The target is a DUF2249 domain-containing protein from Actinomycetota.

Target sequence: MSDATPIPLPESRGCGCSTPATGVPELDARLLPRAVRHAAVLGAFDAVPAGGALDLVTPHRPTPLLRQIAAKLDGQVSVVELEHGADEWRGRITREAVAG

Starting nanobody, numbered sequentially along the chain: QVQLQESGGGLVQAGGSLRLSCAVSGSFRSILATDWYRQAPGKQRELVASLEGPDDTEYADSVKGRFTITRDNAKNTVYLQMNSLKPEDTAVYYCHAMIEKPGPHYRLKFYWGQGTQVTVSS

Computed backbone of the complex, before any changes:
Amino acid sequence: MSDATPIPLPESRGCGCSTPATGVPELDARLLPRAVRHAAVLGAFDAVPAGGALDLVTPHRPTPLLRQIAAKLDGQVSVVELEHGADEWRGRITREAVAG
Amino acid sequence: QVQLQESGGGLVQAGGSLRLSCAVSGSFRSILATDWYRQAPGKQRELVASLEGPDDTEYADSVKGRFTITRDNAKNTVYLQMNSLKPEDTAVYYCHAMIEKPGPHYRLKFYWGQGTQVTVSS
């Protein structure tokens, strides 16, 4: 073999093409003090751009909070439940890009 | 596709009663939570009543004791029984629902009805 064996790039693409698939931020509300939890989640979601998403982790399905977000955005959100176990609920909350 | 259709609104004299209905139709796995909102002219939409699960209800202070939210699971229909109506109850009433969609993933979507007018004459 030649002295310089080409070392292939470690990543498959070498570009930012995979960033949208790997860039969903996560907020573990279980780590937040109870007194500020609701406001912190709403504030974090306000920073999510249209078409973006936030992964939220809570002890159980946060139905009151999800309804508040949906009502605030006139239903322009959707949720994929990634896990709903006994002590962990994980949902991907997407801010819809187009008013429906 | 999921649709929420309100009905039962209309003109009623003060002290009267109406029952609003919200029929949920389309492709869905379950209705996880339902709400009734109302919006009077020039005012913000406000929560009137909410129902999560069989017995978990919540009401705005202004309607407690007069309004009752219920659900008929067999008909996928949510009701708002409105008694002792007052002119201040005049508004467009909207049904809002958190719906679990069918499929291999647990997807939740939120839907509004188109609204039904309630007018209470003095």
């Amino acid at each position: 073999m030649s002295d310089a064996t080409p070392i292939p790039l470690p990543e498959s693409r070498g570009c930012g093409c995979s960033t949208p698939a790997t860039g969903v931020p996560e907020l573990d509300a279980r780590l937040l003090p109870r007194a500020v939890r609701h406001a912190a989640v709403l504030g974090a979601f306000d920073a999510v751009p249209a078409g973006g998403a936030l992964d939220l982790v809570t002890p159980h399905r946060p139905t009151p909070l999800l309804r508040q977000i949906a009502a605030k955005l006139d239903g322009q959100v959707s949720v994929v439940e990634l896990e709903h176990g006994a002590d962990e609920w994980r949902g991907r909350i997407t801010r819809e890009a187009v008013a429906g | 596709q999921v649709q929420l259709q309100e009905s039962g609104g209309g003109l009623v004299q003060a002290g009267g009663s109406l029952r609003l209905s919200c029929a949920v139709s389309g492709s869905f796995r379950s209705i996880l939570a339902t709400d009734w909102y109302r919006q009077a002219p020039g005012k913000q939409r406000e929560l009137v009543a909410s129902l999560e699960g069989p017995d978990d209800t919540e009401y705005a202070d202004s309607v407690k004791g007069r309004f009752t939210i219920t659900r008929d699971n067999a008909k996928n229909t949510v009701y708002l029984q409105m008694n002792s109506l007052k002119p201040e109850d005049t508004a467009v009433y909207y049904c809002h629902a958190m719906i679990e969609k069918p499929g291999p993933h647990y997807r939740l979507k939120f839907y509004w009805g188109q609204g039904t007018q309630v007018t209470v004459s003095s």

All structures and outcomes here are computed, and none has been tested in the laboratory.

Q: The first baseline is the starting nanobody. Its Leu32 (CDR1) grazes the target's Arg61. In CDR3, Tyr106 contacts the target's Glu81 and His84, and Phe110 rests against Leu66, Ala70, Val77 and Val79. What do L32S, Y106F and F110R do together?

A: The variant is a far poorer predicted binder, with no reliable placement on the target. Putting a charge into Phe110's hydrophobic patch is a plausible cause, though the swaps cannot be separated.

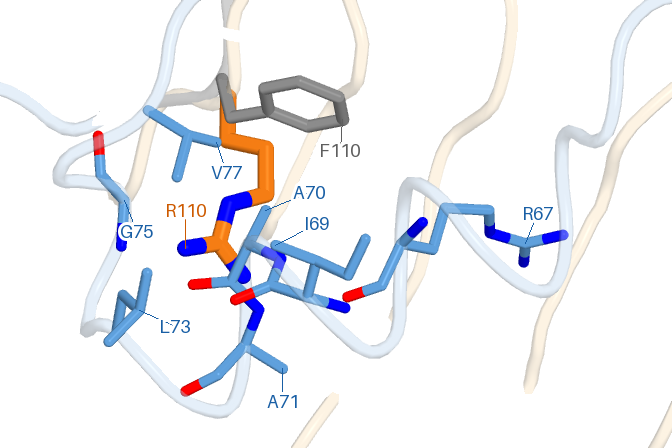
F110R, overlaid on the earlier pose near Arg67, Ala70 and Val77, with the old side chain gray, the new one orange and target residues blue. Dashes in these pictures mark polar contacts in a single prediction; the text counts only contacts that most of the models share.

Q: The binder's Leu108, in CDR3, touches Val79 and Glu81 on a target strand and forms a backbone hydrogen bond with Val79. What follows from L108A?

A: The modelled interface improves, and Ala108 enters the baseline. The backbone bond survives without the side-chain contacts. The binder's Glu52 loses a hydrogen bond to Thr63, but its His96 gains Ala70 and Ala71, and its Met98 gains Arg67. Removing leucine may let the binder settle against the target's helix.

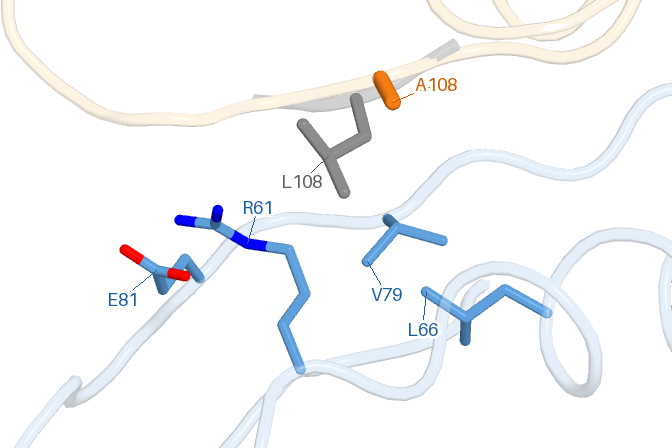
L108A beside the target's Leu66, Val79 and Glu81.

Q: Tyr111, in the binder's CDR3, lies against the target's Gln76. How does Y111V fare?

A: It is a much poorer predicted binder. Val111 makes no consistent target contact, probably lacking the ring's reach. That small loss hardly explains so large a drop, so tyrosine may also support the loop's shape.

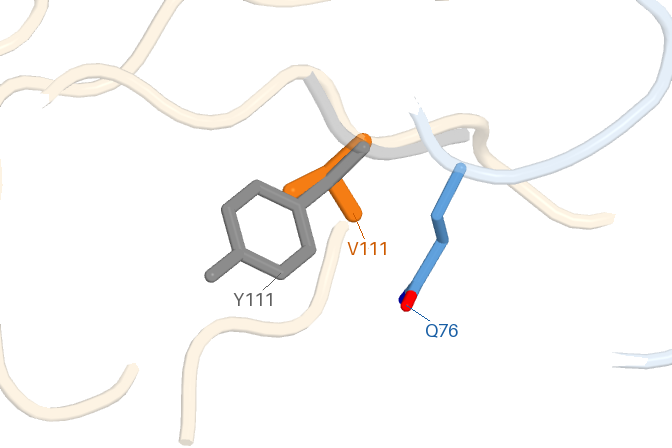
Y111V with the target's Gln76.

Q: The binder's Ala108 meets the target only through its backbone bond to Val79. What happens with A108F?

A: This is a better predicted binder and becomes the baseline. Phe108 keeps the bond and adds side-chain contact with Val79, although the binder's Phe110 loses a backbone bond to Val77. A flat ring plausibly covers the hydrophobic valine more comfortably than branched leucine, which also pressed on Glu81.

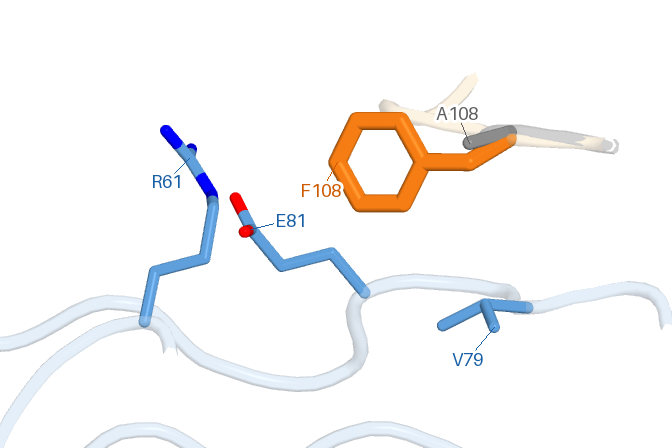
A108F near the target's Arg61, Val79 and Glu81.

Q: The binder's Ala33 (CDR1) sits against the target's Arg67, which Ser50 (CDR2) only brushes. Phe110 covers its hydrophobic patch and now touches Arg67 too. What is the effect of A33R, S50A and F110L?

A: The modelled interface deteriorates severely, leaving no dependable pose. Arg33 would put positive charge beside Arg67, and Leu110 offers less surface than a ring. Either or both could be responsible.

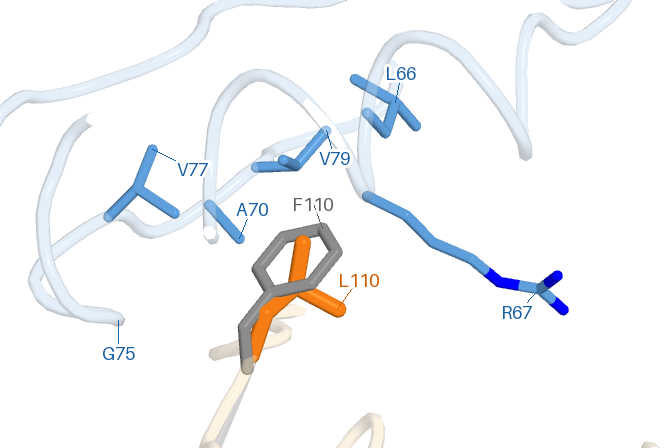
F110L among the target's Leu66, Arg67, Ala70, Val77 and Val79.

Q: The binder's Asp35 (CDR1) forms a salt bridge with the target's Arg67, Met98 (CDR3) contacts Thr63 and Arg67, and Phe108 lies on Val79. What comes of D35N, M98L and F108A?

A: The result is a far poorer predicted binder whose position is uncertain. Alanine at 108 was tolerated earlier, so suspicion falls more on neutralizing Asp35 or replacing flexible methionine with branched leucine.

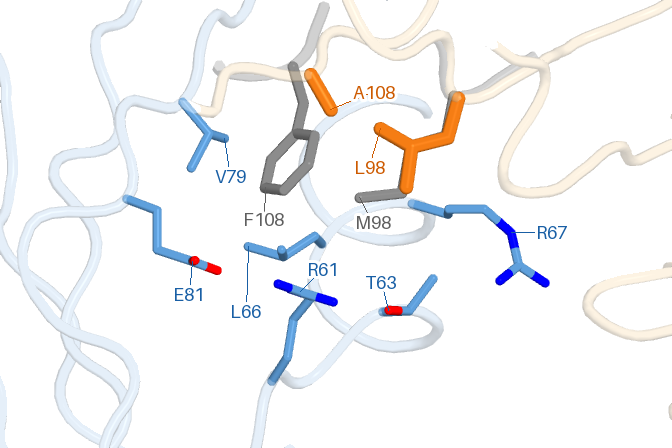
F108A and M98L, overlaid on the earlier pose near the target's Thr63, Arg67 and Val79.

Q: His105, in the binder's CDR3, makes glancing contact with the target's Val80. What does H105I do?

A: The modelled interface is essentially unchanged, and the baseline keeps histidine. Ile105 only skims Val80 as well, so the position seems too peripheral for added hydrophobicity to matter.

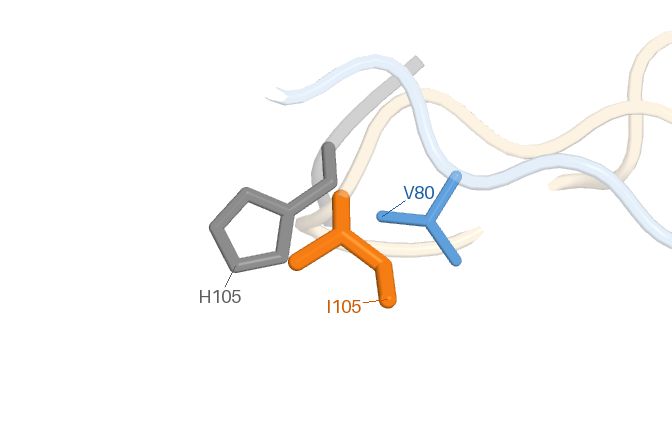
H105I next to the target's Val80.

Q: The binder's Ser50 is just within reach of the target's Arg67. How does S50W turn out?

A: The modelled interface deteriorates sharply. Trp50 contacts Pro64 and Arg67, and the binder's Phe108 reaches Leu66. However, Glu52 loses its salt bridge to Arg67, Met98 loses that arginine too, and His96 leaves Ala71. The bulky ring appears to displace more useful contacts than it supplies.

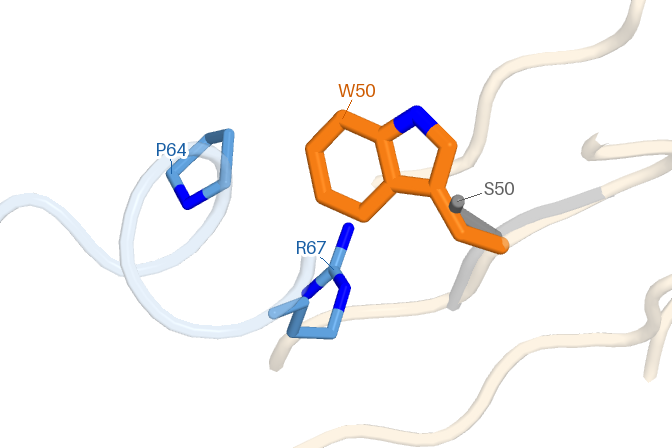
S50W with the target's Pro64 and Arg67, the old binder overlaid on the new pose.

Q: The binder's Phe108 holds the target's Val79 through both backbone and side chain. What results from F108H?

A: The variant is a much poorer predicted binder. His108 keeps those contacts and adds a hydrogen bond to Glu81, while the binder's Met98 gains Leu66. These gains do not explain the drop. Perhaps a polar ring is costly to bury against valine, or engaging Glu81 from here seats the loop less well.

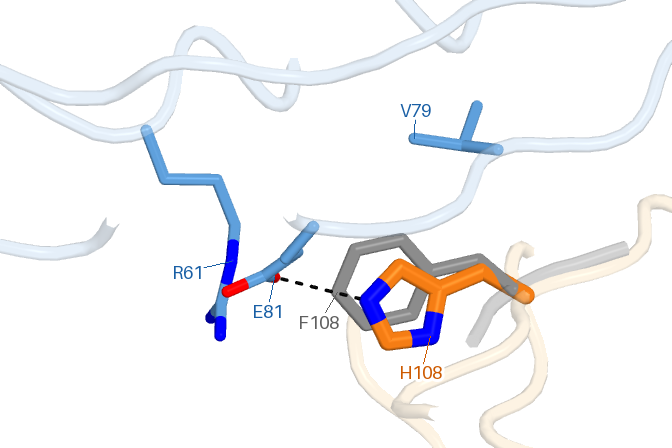
F108H near the target's Arg61, Val79 and Glu81.

Q: The binder's Asp35 pairs with the target's Arg67, His96 (CDR3) touches Arg67 and Ala71, and Phe108 covers Val79. What happens with D35G, H96Y and F108M?

A: The modelled interface deteriorates greatly. Gly35 offers no salt bridge, Tyr96 keeps only Arg67, and Met108 contacts Leu66 and Val79. The binder's Tyr37 and Leu47 now meet Arg67, while Ala33 leaves it and Phe110 comes off Val77 and Val79. The interface seems to rearrange, but no single swap can be blamed.

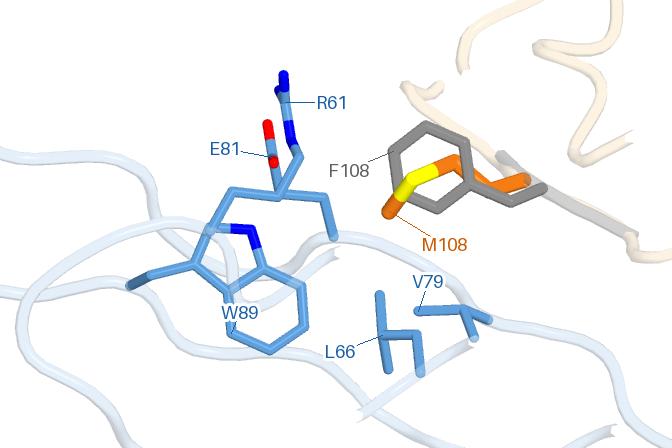
F108M beside the target's Leu66, Val79 and Glu81.

Q: The binder's His96 lies against Arg67 and Ala71 on the target's helix. What does H96W do alone?

A: It yields a far poorer predicted binder. Trp96 touches Arg67 but not Ala71, as tyrosine did. The binder's Phe108 gains Leu66, but Ala33, Met98 and Phe110 all lose Arg67. A larger ring probably crowds this site.

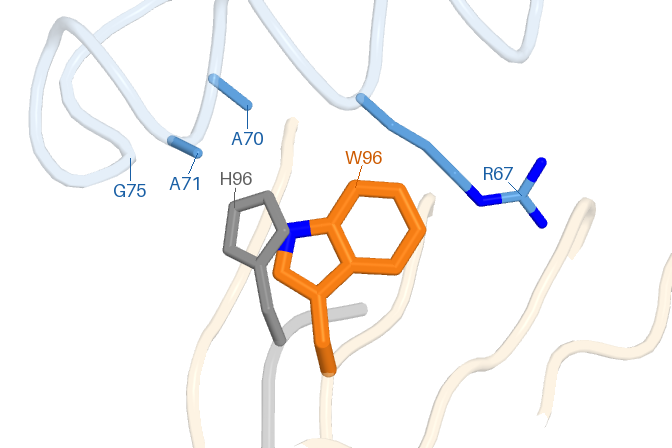
H96W by the target's Arg67, Ala70 and Ala71.

Q: The binder's Ala33 nestles against the target's Arg67. How does A33R fare by itself?

A: The modelled interface deteriorates. Arg33 still touches Arg67, bringing like charges together, and the binder's Glu52 loses both its salt bridge there and its contact with Thr63. New contacts from His105 to Val80 and Glu81 do not compensate. Repulsion and bulk are likely causes, but the pose survives, suggesting that the other swaps contributed to the earlier collapse involving A33R.

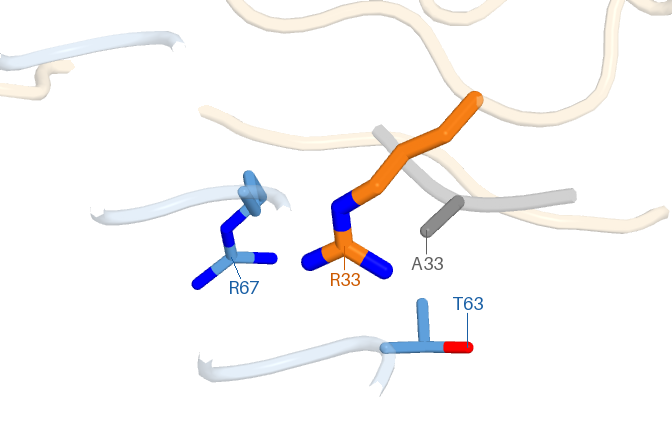
A33R near the target's Thr63 and Arg67.

Q: The binder's Ala33 and Ser50 border the target's Arg67, while Phe110 spans helix and strand. What follows from A33P, S50K and F110W?

A: This is a much poorer predicted binder, and no convincing pose emerges. Proline could distort CDR1, lysine could repel Arg67, and tryptophan could overfill the patch. Their shares are unknown.

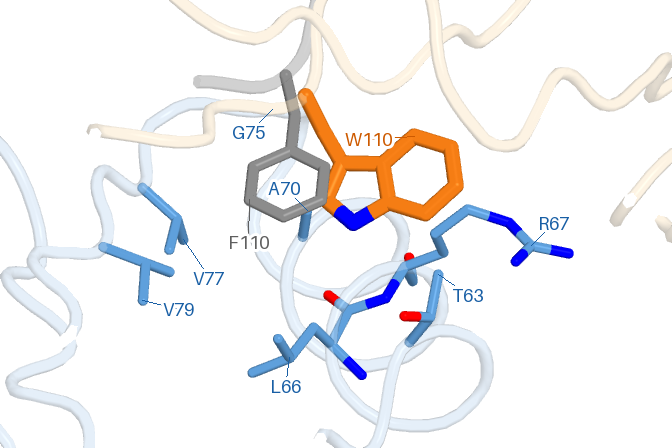
F110W, overlaid on the earlier pose among the target's Leu66, Ala70, Val77 and Val79.

Q: The binder's Met98 rests against the target's Thr63 and Arg67. What is the effect of M98Q?

A: The variant is a poorer predicted binder. Gln98 only brushes both residues, and the binder's Phe110 loses Val79 while regaining its backbone bond to Val77. Glutamine is similar in length, but its polar tip probably suits Thr63's methyl group and Arg67's hydrocarbon stem less well.

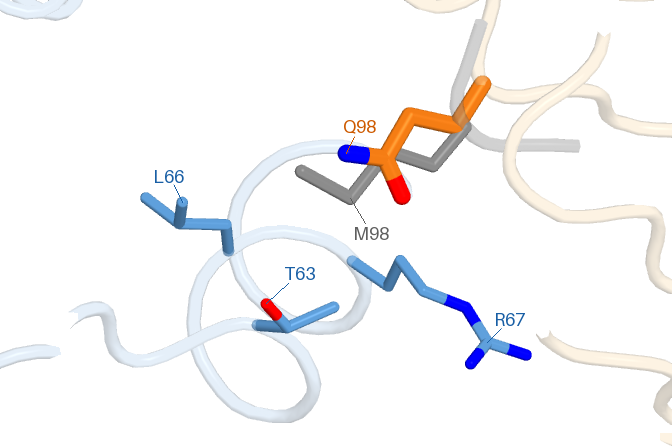
M98Q with the target's Thr63, Leu66 and Arg67.

Q: In the baseline, the binder's Leu32 and Pro104 (CDR3) have no consistent target contact. Tyr106 touches the target's Glu81 and bonds to its backbone. What do L32V, P104G and Y106P do?

A: The modelled interface improves, and all three swaps join the baseline. Val32 grazes Thr63, Gly104 stays clear of the target, and Pro106 preserves the interactions with Glu81. The binder's Arg107 loses Val80. Contacts explain little here. Relocating the proline may favor the loop's bound shape, but no swap can be credited individually.

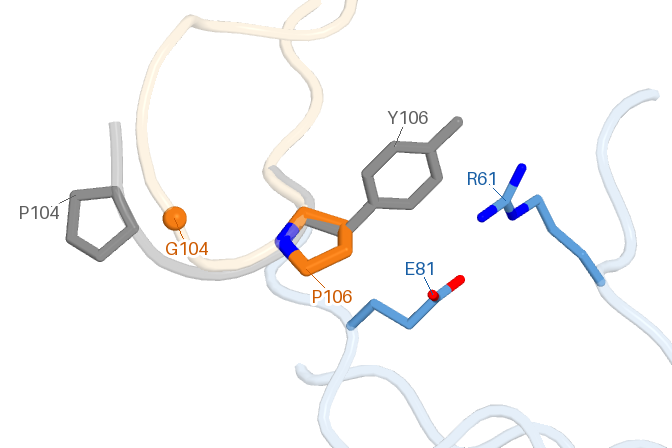
Y106P and P104G near the target's Arg61 and Glu81.

Q: The binder's Asp35 makes its salt bridge to the target's Arg67, Ser50 skirts that residue, and Phe110 occupies the hydrophobic patch. How do D35E, S50I and F110V turn out?

A: They give a far poorer predicted binder that cannot be placed reliably. Glutamate keeps the charge but is longer, isoleucine adds bulk near Arg67, and valine covers much less than phenylalanine. Any of these might upset the fit.

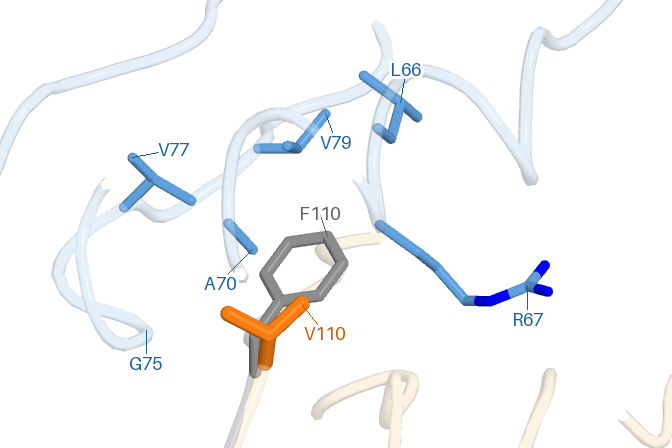
F110V, overlaid on the earlier pose among the target's Leu66, Ala70, Val77 and Val79.

Q: The binder's Phe108 now touches the target's Arg61 as well as Val79. What happens with F108L?

A: The modelled interface deteriorates markedly. Leu108 keeps Val79 but trades Arg61 for Glu81. The binder's Arg45 and Glu52 lose their salt bridges to Asp74 and Arg67, and Tyr37 loses Ala71. Leucine and histidine here both touch Glu81, whereas alanine and phenylalanine do not, hinting that this contact accompanies a less favorable seating.

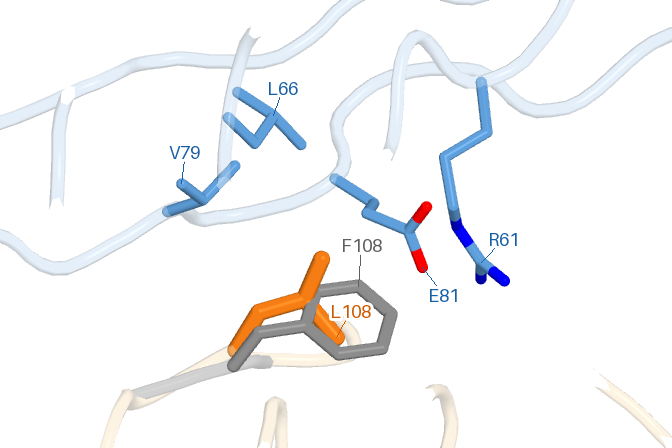
F108L beside the target's Arg61, Val79 and Glu81.

The best design carries L32V, P104G, Y106P and L108F, the last reached by way of alanine. It is a far better predicted binder than the starting nanobody, and its interface is modelled with confidence.

Final sequence: QVQLQESGGGLVQAGGSLRLSCAVSGSFRSIVATDWYRQAPGKQRELVASLEGPDDTEYADSVKGRFTITRDNAKNTVYLQMNSLKPEDTAVYYCHAMIEKPGGHPRFKFYWGQGTQVTVSS

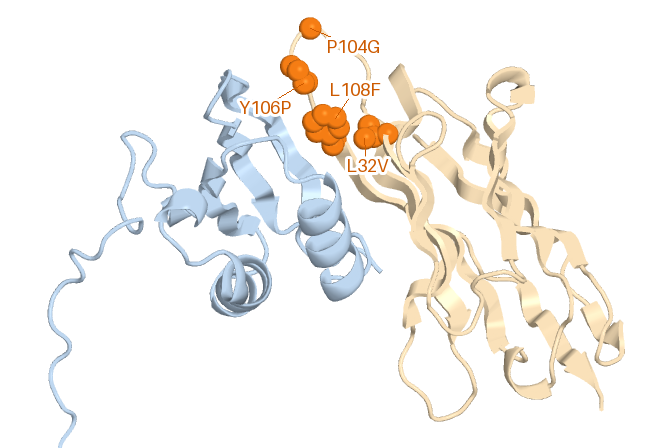
The final complex, with the target pale blue, the binder pale orange and side chains that differ from the start shown as orange spheres.

Around the target's Arg67, the predictions favor acidic partners at binder positions 35 and 52, small residues at 33 and 50, histidine at 96 and nonpolar methionine at 98. Positive charge at 33, tryptophan at 50 or 96, and glutamine at 98 are best avoided.

Along the target's strand, they favor backbone hydrogen bonds from binder positions 106 and 108 to Glu81 and Val79, with phenylalanine at 108 rather than leucine or histidine. Phe110 covers the hydrophobic patch between helix and strand. Every variant replacing it or Asp35 fares far worse in prediction, though always alongside other swaps. Tyrosine is preferred to valine at 111, while 105 accepts histidine or isoleucine.

The framework completes the modelled interface, with Tyr37 and Trp112 against the target's Ala71 and Arg45 paired with Asp74. Overall, the predictions favor side chains that keep the helix and strand contacts in place together, and extra contacts alone are no sign of a better design.